A phenylalanine sits on a loop of our target, acetyl-CoA carboxylase from Pediococcus argentinicus, with negatively charged aspartates close on either side. Beside this loop runs a stretch of beta sheet, and together they form most of the site facing our nanobody. Nothing here has been tested at the bench: the structures and all changes in binding come from a model.

Target sequence: MNDDISIIWGRVEQLFKHKYQTMYWIEVYNDRFDDTYNFFFYAKEKFGRQRSIPLHTVKDYHLEHLEGIIDELKKRTQLTIKFGGFDKLYWPKSQKLIQRKASEVE

Starting nanobody: DVQLQASGGGSVQAGGSLRLSCVASQNILSNAPTGWYRQVPGSQRERVALIGFDEIEYAGSVEGRFTISRDNAKNSIYLQMNNLKPEDSAVYYCRAATFKEYWGQGTQVTVSS

Structure prediction before any mutation:
Amino acid sequence: MNDDISIIWGRVEQLFKHKYQTMYWIEVYNDRFDDTYNFFFYAKEKFGRQRSIPLHTVKDYHLEHLEGIIDELKKRTQLTIKFGGFDKLYWPKSQKLIQRKASEVE
Amino acid sequence: DVQLQASGGGSVQAGGSLRLSCVASQNILSNAPTGWYRQVPGSQRERVALIGFDEIEYAGSVEGRFTISRDNAKNSIYLQMNNLKPEDSAVYYCRAATFKEYWGQGTQVTVSS
């Protein structure tokens, strides 16, 4: 059984094709209802549709574990990582607020 | 704007079957954990069945009796409920756990003994 970061990174490597005029990013959803963290890979072509591709569900529902995953991802990729469902939560080690960019889409 | 519409509820006698349907107004059900949850008045909603990224999960109380499925061409998920019991009576909600959580409006299932 692969650990969470190995699964997530392995799938990101396969999906990130560096296509011309294409934006890529990762989104992490805090599913407070099911007590999981859901990772999604997004690709948006400049004049095309946005695609959301499932990466992995992290069932170890502890923010410290998630922070470790995020830190490892940031060492391996410069892709933007967006967070949803983390309103008013702080990373336990860095003590920084976990916040989606200030956009009122929610 | 995405909307989920749940349907297929009704009244049945114990041992009967119902099939719930949930249709999305846009194609979101294939790309997120999606599933069925139920609630009786005065209780929290509980997960009944979930299509996750890698596996399908069921609550222990319904395993073997309920089957969740997805039809991506119709932007729909379904819950086939067999051998229904009175304790299955609840409002059933479909849910998509995307970056923005979406819930259907619910459909009532009533199982009489």
């Amino acid at each position: 059984m692969n650990d969470d970061i190995s699964i997530i990174w392995g799938r990101v490597e396969q999906l990130f094709k560096h296509k011309y005029q294409t934006m890529y990013w990762i989104e992490v959803y805090n599913d407070r209802f099911d007590d999981t963290y859901n990772f999604f890979f997004y690709a948006k072509e400049k004049f095309g549709r946005q695609r959301s591709i499932p990466l992995h569900t992290v069932k170890d529902y502890h923010l410290e574990h998630l922070e470790g995953i995020i830190d490892e991802l940031k060492k391996r990729t410069q892709l933007t990582i967006k967070f949803g469902g983390f309103d008013k939560l702080y990373w336990p080690k860095s003590q920084k607020l976990i916040q989606r960019k200030a956009s009122e889409v929610e | 704007d995405v909307q989920l519409q749940a349907s297929g509820g009704g009244s049945v006698q114990a041992g009967g079957s119902l099939r719930l349907s949930c249709v999305a107004s846009q194609n979101i059900l294939s790309n997120a954990p999606t599933g069925w949850y139920r609630q009786v008045p005065g209780s929290q909603r509980e997960r009944v069945a979930l299509i996750g990224f890698d596996e399908i999960e069921y609550a222990g109380s319904v395993e073997g009796r309920f089957t969740i499925s997805r039809d991506n061409a119709k932007n729909s998920i379904y819950l086939q409920m067999n051998n229904l019991k009175p304790e299955d009576s609840a409002v059933y909600y479909c849910r998509a756990a995307t970056f923005k959580e979406y819930w259907g409006q619910g459909t009532q299932v009533t199982v009489s003994s």

Residues are numbered straight along each chain, without an antibody numbering scheme. At the start, the binder's Tyr37, Arg45, Arg95 and Trp103 gather around the target's loop residue Phe33, while its Arg47 and Arg95 pair with the neighboring aspartates. Every swap below is made in the binder, on the best design so far, which we call the template.

Problem: What happens with asparagine 31 to glutamine in CDR1, plus arginine 95 to lysine and threonine 98 to serine in CDR3?

Solution: Predicted affinity falls sharply. The model cannot place this variant reliably, so its contacts are unknown. In the template, Arg95 forms salt bridges with the target's Asp31 and Asp34 and rests against Phe33. Lysine keeps the charge but lacks arginine's flat, branched tip, which may matter, though the other swaps could share the blame.

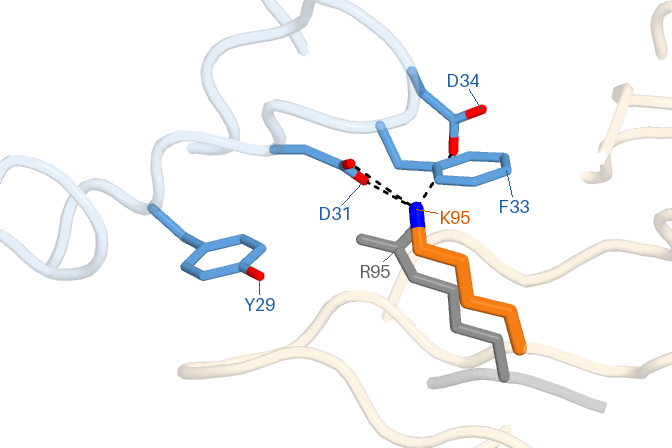
Arginine 95 to lysine near the target's Asp31, Phe33 and Asp34, with the old side chain gray, the new one orange and target residues blue. Only one of the repeated predictions is pictured each time, with dashes for its possible hydrogen bonds; only those that persist from model to model count as bonds in the text.

Problem: How does phenylalanine 99 to arginine, in CDR3, fare?

Solution: The variant is expected to be a much stronger binder and becomes the template. The phenylalanine lay against the target's Glu27, Lys82, Phe83, Gly84 and Arg100. Arginine forms a salt bridge with Glu27, hydrogen-bonds to the target's Tyr29 and lies along both that ring and Tyr42. An acid beside aromatic rings plausibly suits a long, positive side chain.

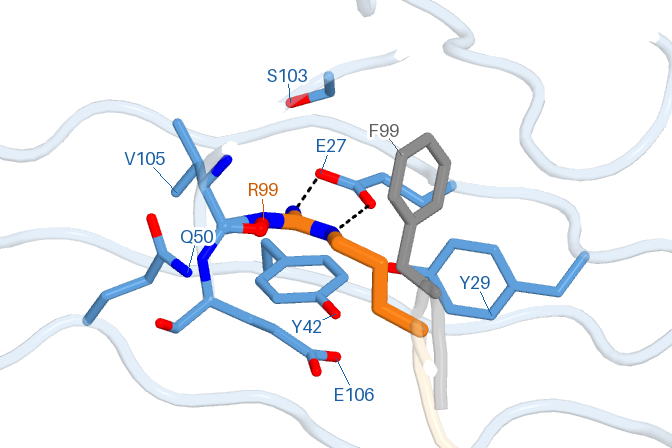
Phenylalanine 99 to arginine, with the target's Glu27, Tyr29 and Tyr42.

Problem: What about alanine 32 to phenylalanine and proline 33 to lysine in CDR1, with glutamate 55 to glutamine in CDR2?

Solution: Predicted affinity increases, and all three swaps carry forward. Where proline only grazed the sheet, Lys33 forms salt bridges with the target's Asp31 and Asp34 and hydrogen bonds with Thr36 and Asn38. The binder's Phe32 makes only light contact, and its Gln55 trades a salt bridge with the target's Lys59 for a hydrogen bond to the Thr57 backbone. The lysine looks the likeliest contributor, but this variant cannot separate them.

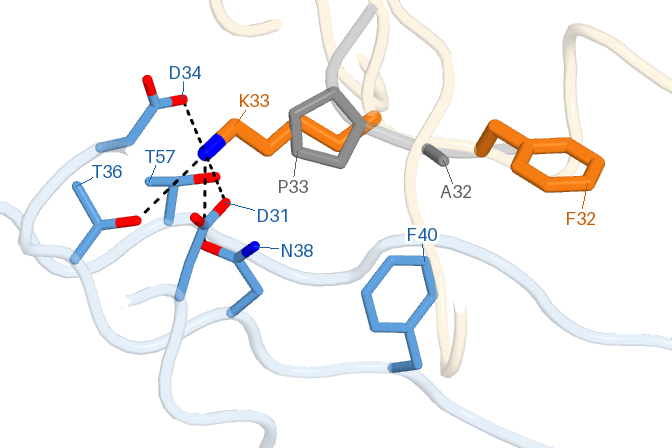
Proline 33 to lysine and alanine 32 to phenylalanine, with the target's Asp31, Asp34, Thr36, Asn38 and Phe40.

Problem: What follows from aspartate 54 to glycine and glutamine 55 to glycine in CDR2, together with arginine 99 to phenylalanine?

Solution: The modelled interaction gets far weaker, and no dependable pose emerges. Removing Arg99 gives up the salt bridge to the target's Glu27, undoing a swap that helped on its own. Adjacent glycines may also make CDR2 too floppy.

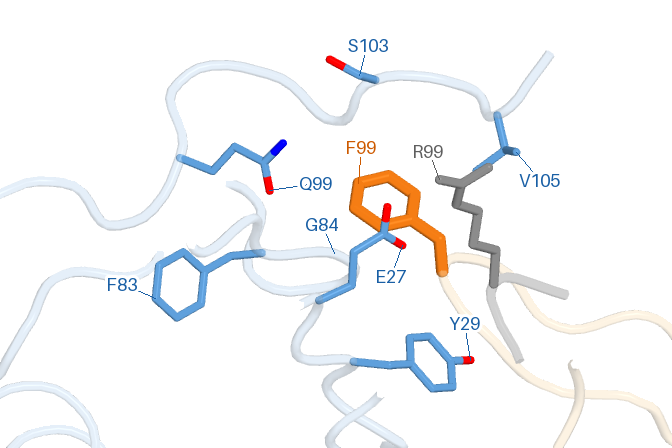
Arginine 99 to phenylalanine, with the target's Glu27, Tyr29 and Phe83.

Problem: Where do lysine 33 to asparagine, aspartate 54 to tryptophan and alanine 97 to phenylalanine, in CDR3, take the design?

Solution: This variant underperforms in silico. The binder's Trp54 spreads over the target's helix at Arg11, Gln14 and Leu15, which the aspartate hardly reached, while Phe97 only skims the sheet and loop. Asn33 touches the target's Pro54 but makes none of the lysine's salt bridges or hydrogen bonds. The added surface apparently does not repay what is lost.

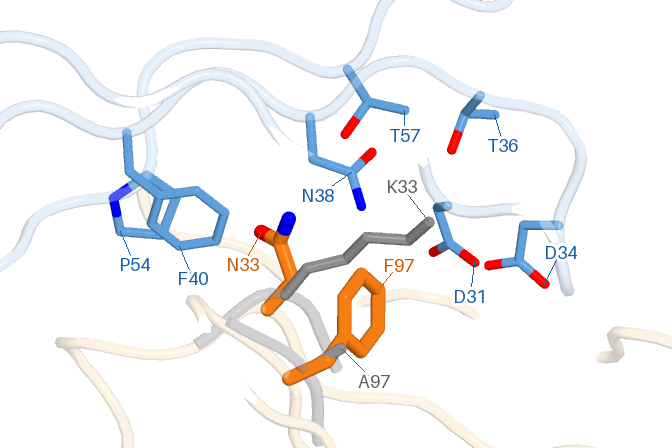
Lysine 33 to asparagine and alanine 97 to phenylalanine, with the target's Asp31, Asp34, Asn38, Phe40 and Pro54.

Problem: And lysine 33 to leucine, arginine 95 to tyrosine and threonine 98 to glutamate?

Solution: Predicted affinity decreases steeply, leaving no trustworthy pose. Both positive side chains that paired with the target's Asp31 are gone, and an acid replaces the threonine that sat against its Phe40. A poorer charge match is a reasonable guess.

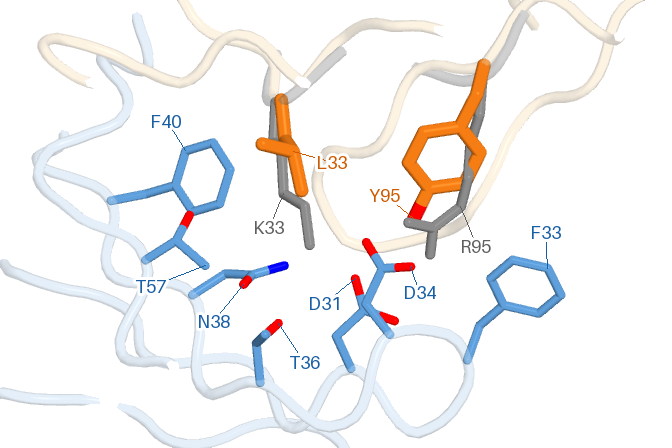
Lysine 33 to leucine and arginine 95 to tyrosine, laid onto the template's pose, with the target's Asp31, Phe33 and Asp34.

Problem: What is the effect of lysine 33 to proline, alanine 97 to isoleucine and arginine 99 to phenylalanine?

Solution: We get what is expected to be a much weaker binder, with its placement uncertain. Restoring the starting residues at 33 and 99 removes their salt bridges to the target's Asp31, Asp34 and Glu27. The starting design found a pose without them, however, so the bulkier Ile97 or the surrounding sequence may also contribute.

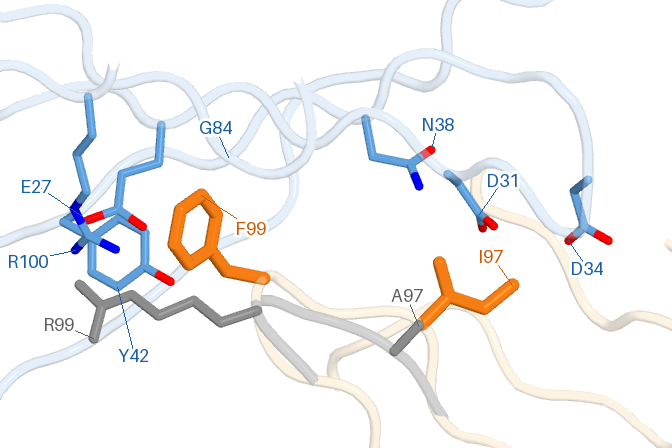
Arginine 99 to phenylalanine and alanine 97 to isoleucine, with the target's Glu27, Asp31, Asn38 and Tyr42.

Problem: What does phenylalanine 32 to proline do by itself?

Solution: Predicted affinity falls a long way. Either residue just brushes the target's Phe40 and Pro54, but with proline the binder's neighboring Asn31 loses its hydrogen bonds to the target's Ser52. The binder's Gln55 also lets go of the target's Thr57. Proline restricts the backbone, so it probably bends CDR1 out of a useful shape.

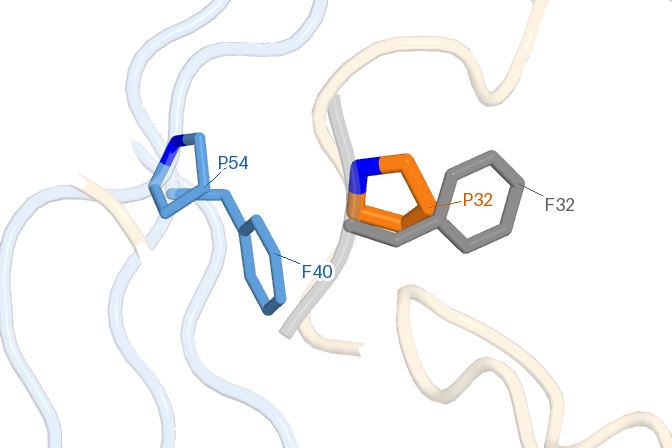
Phenylalanine 32 to proline, with the target's Phe40 and Pro54.

Problem: How does the design respond to asparagine 31 to aspartate?

Solution: Predicted affinity is essentially unchanged, and the template stays. Aspartate still rests on the target's Ser52 and bonds to it through the binder's backbone, although the hydrogen bond to the serine's own backbone disappears. That bond seems dispensable.

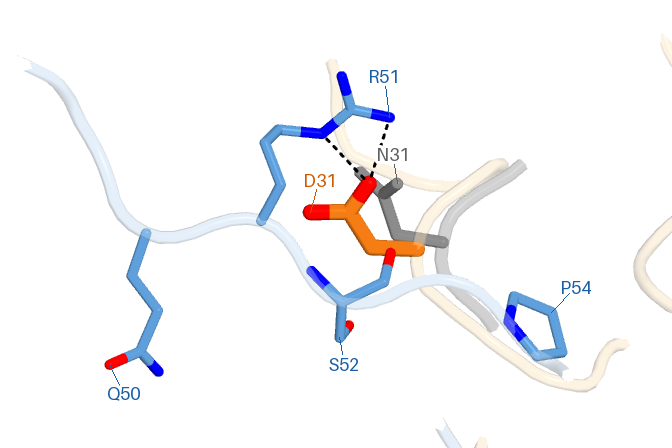
Asparagine 31 to aspartate, with the target's Arg51, Ser52 and Pro54.

Problem: What comes of glycine 52 to tyrosine, in CDR2?

Solution: The modelled interaction gets stronger, giving a new template. Glycine scarcely reached the target's Pro54, whereas tyrosine lies across Pro54, His56 and Thr57 and hydrogen-bonds to Thr57. The binder's Gln55 switches from that threonine to the target's Arg11. A ring with a polar tip seems to fill space that glycine left empty.

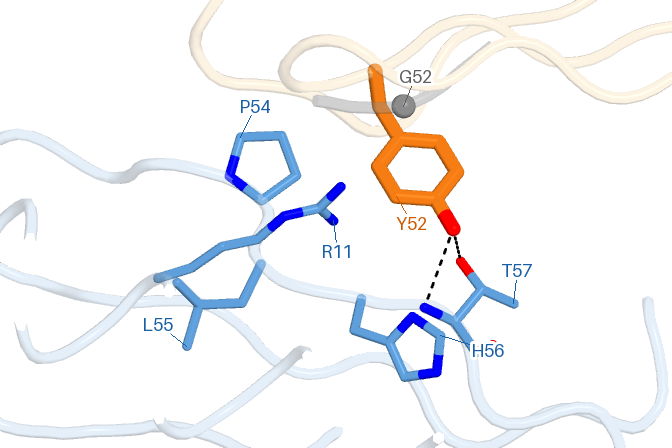
Glycine 52 to tyrosine, with the target's Arg11, Pro54, His56 and Thr57.

Problem: What about threonine 34 to glycine, in CDR1?

Solution: The variant badly underperforms in silico. Neither residue keeps contact with the target, yet the binder's Lys33 loses its hydrogen bond to the target's Asn38, and its Tyr52 loses the bond to the Thr57 backbone. The threonine may brace the residues that do the binding.

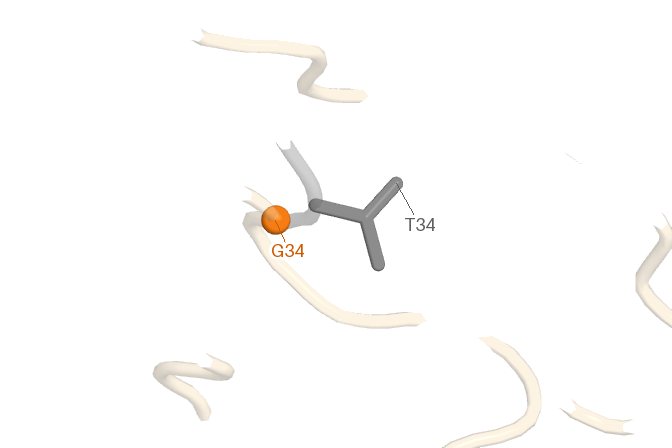
Threonine 34 to glycine, with no target residue close enough to draw.

Problem: What happens with asparagine 27 to tryptophan and isoleucine 28 to valine in CDR1, plus isoleucine 56 to threonine in CDR2?

Solution: Predicted affinity rises, and this variant becomes the template. None of these positions touches the target consistently, before or after, so the contacts do not explain the gain.

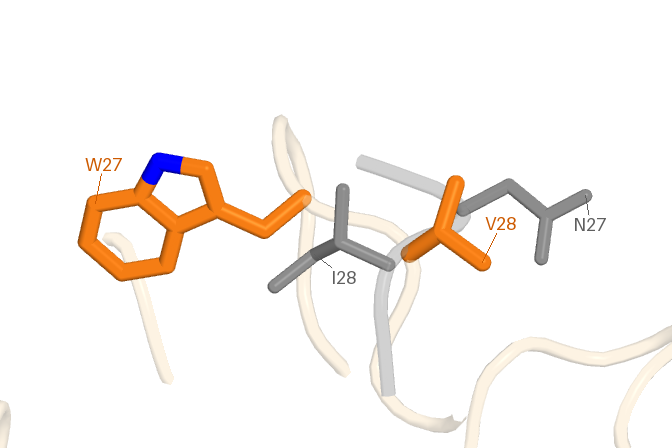
Asparagine 27 to tryptophan and isoleucine 28 to valine, with the old binder laid onto the new pose and no target residue near enough to show.

Problem: How do glutamate 57 to aspartate in CDR2, with arginine 95 to tyrosine and lysine 100 to phenylalanine in CDR3, turn out?

Solution: Predicted affinity decreases greatly. The binder's Asp57 keeps the salt bridge to the target's Lys59, and position 100 had little contact to lose. Tyr95 hydrogen-bonds to the target's Asp31, but the arginine's salt bridges and its contact with Phe33 vanish, making this swap the main suspect.

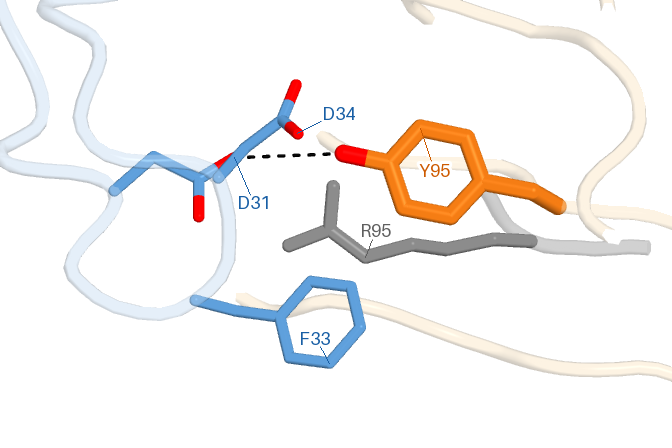
Arginine 95 to tyrosine, with the target's Asp31, Phe33 and Asp34.

Problem: What do serine 30 to aspartate in CDR1, phenylalanine 32 to lysine and alanine 97 to lysine produce?

Solution: The result is expected to be a far weaker binder. Asp30 gains a salt bridge with the target's Arg51, but both lysines hover near its Phe40 without a firm partner, and the binder's Tyr52 loses its bond to the target's Thr57 backbone. Unpaired charges at an interface can be costly, which may be the trouble here.

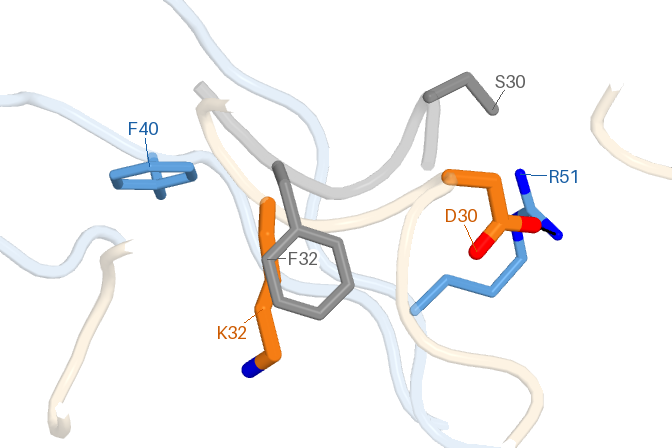
Serine 30 to aspartate and phenylalanine 32 to lysine, with the target's Phe40 and Arg51.

Problem: What does arginine 95 to leucine do alone?

Solution: The modelled interaction gets much weaker, and the model no longer settles on a pose. Leucine could in principle touch the target's Phe33, but it cannot pair with Asp31 or Asp34. This lone swap shows that the arginine matters, probably for both charge and shape, since the variant with lysine here also lost ground.

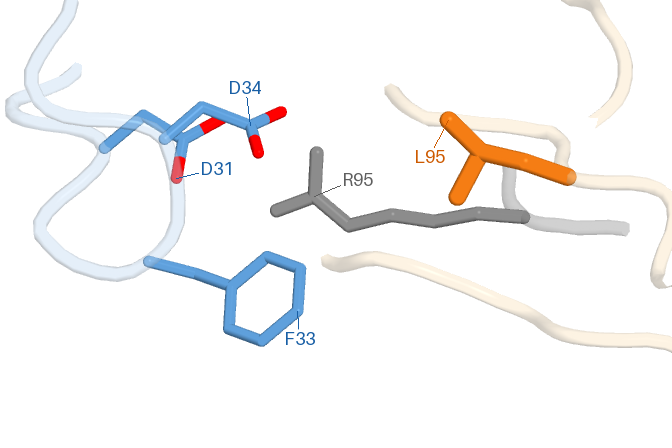
Arginine 95 to leucine, with the target's Asp31, Phe33 and Asp34.

Problem: What about serine 30 to tyrosine and asparagine 31 to tyrosine, with glutamate 101 to tryptophan in CDR3?

Solution: Predicted affinity falls. The binder's Tyr31 keeps the backbone bond to the target's Ser52 and adds contact with Arg51, while Tyr30 and Trp101 touch only lightly. Losing Glu101 even removes a negative charge near the target's Asp31, so the contacts offer no clear reason for the decline.

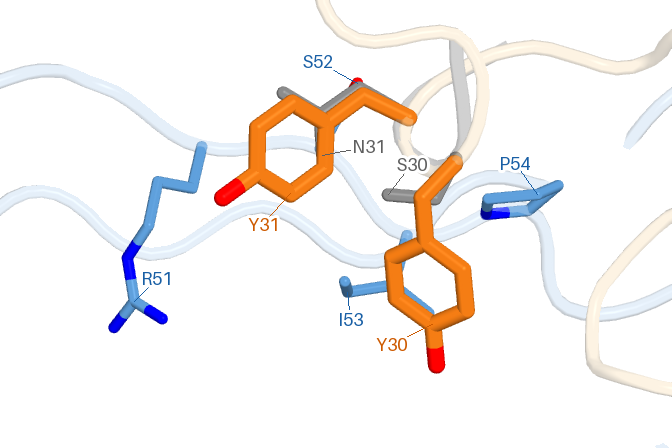
Asparagine 31 to tyrosine and serine 30 to tyrosine, with the target's Arg51, Ser52, Ile53 and Pro54.

Problem: How do serine 30 to tyrosine, asparagine 31 to leucine and alanine 97 to tyrosine fare together?

Solution: In silico, the variant underperforms by a wide margin. The binder's Tyr30 makes little contact, and its Leu31 keeps the backbone bond to the target's Ser52 but no longer nestles against it. Tyr97 presses on the target's Tyr29, Asp31, Asn38 and Phe40, while the binder's Lys33 loses its bond to the target's Thr36. The ring may crowd the lysine, though no variant tests it alone.

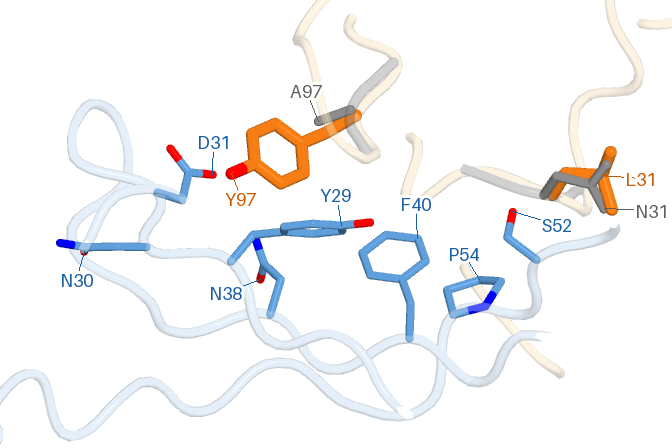
Asparagine 31 to leucine and alanine 97 to tyrosine, with the target's Tyr29, Asp31, Asn38, Phe40 and Ser52.

The best design overall carries Trp27, Val28, Phe32, Lys33, Tyr52, Gln55, Thr56 and Arg99. It has a confidently modelled interface and is expected to be a much stronger binder than the start.

Final nanobody: DVQLQASGGGSVQAGGSLRLSCVASQWVLSNFKTGWYRQVPGSQRERVALIYFDQTEYAGSVEGRFTISRDNAKNSIYLQMNNLKPEDSAVYYCRAATRKEYWGQGTQVTVSS

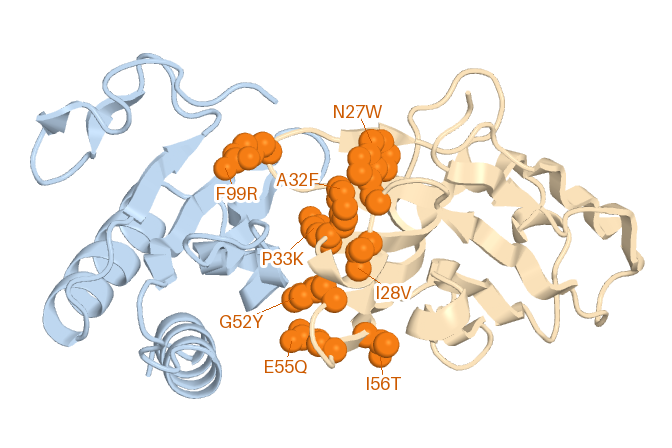
The final complex, with the target pale blue, the binder pale orange and side chains that differ from the start as orange spheres.

For this target, the predictions favor positive side chains placed directly at its acids: the binder's Arg95 and Lys33 at Asp31 and Asp34, Arg47 at Asp34, and Arg99 at Glu27 beside the tyrosines. They also favor a tyrosine at binder position 52, covering the target's Pro54 through Thr57. Single swaps support Arg95, Arg99 and Tyr52, while the case for Lys33 rests on combined ones. The binder's Tyr37, Arg45 and Trp103 cradle the target's Phe33, and its Glu57 pairs with the target's Lys59, though the value of these contacts is untested.

On the binder, the predictions accept asparagine or aspartate at 31 and argue against proline at 32, glycine at 34 and replacing Arg95. Alanine is the safer choice at 97, since every variant with something larger there loses predicted affinity, albeit always alongside other swaps.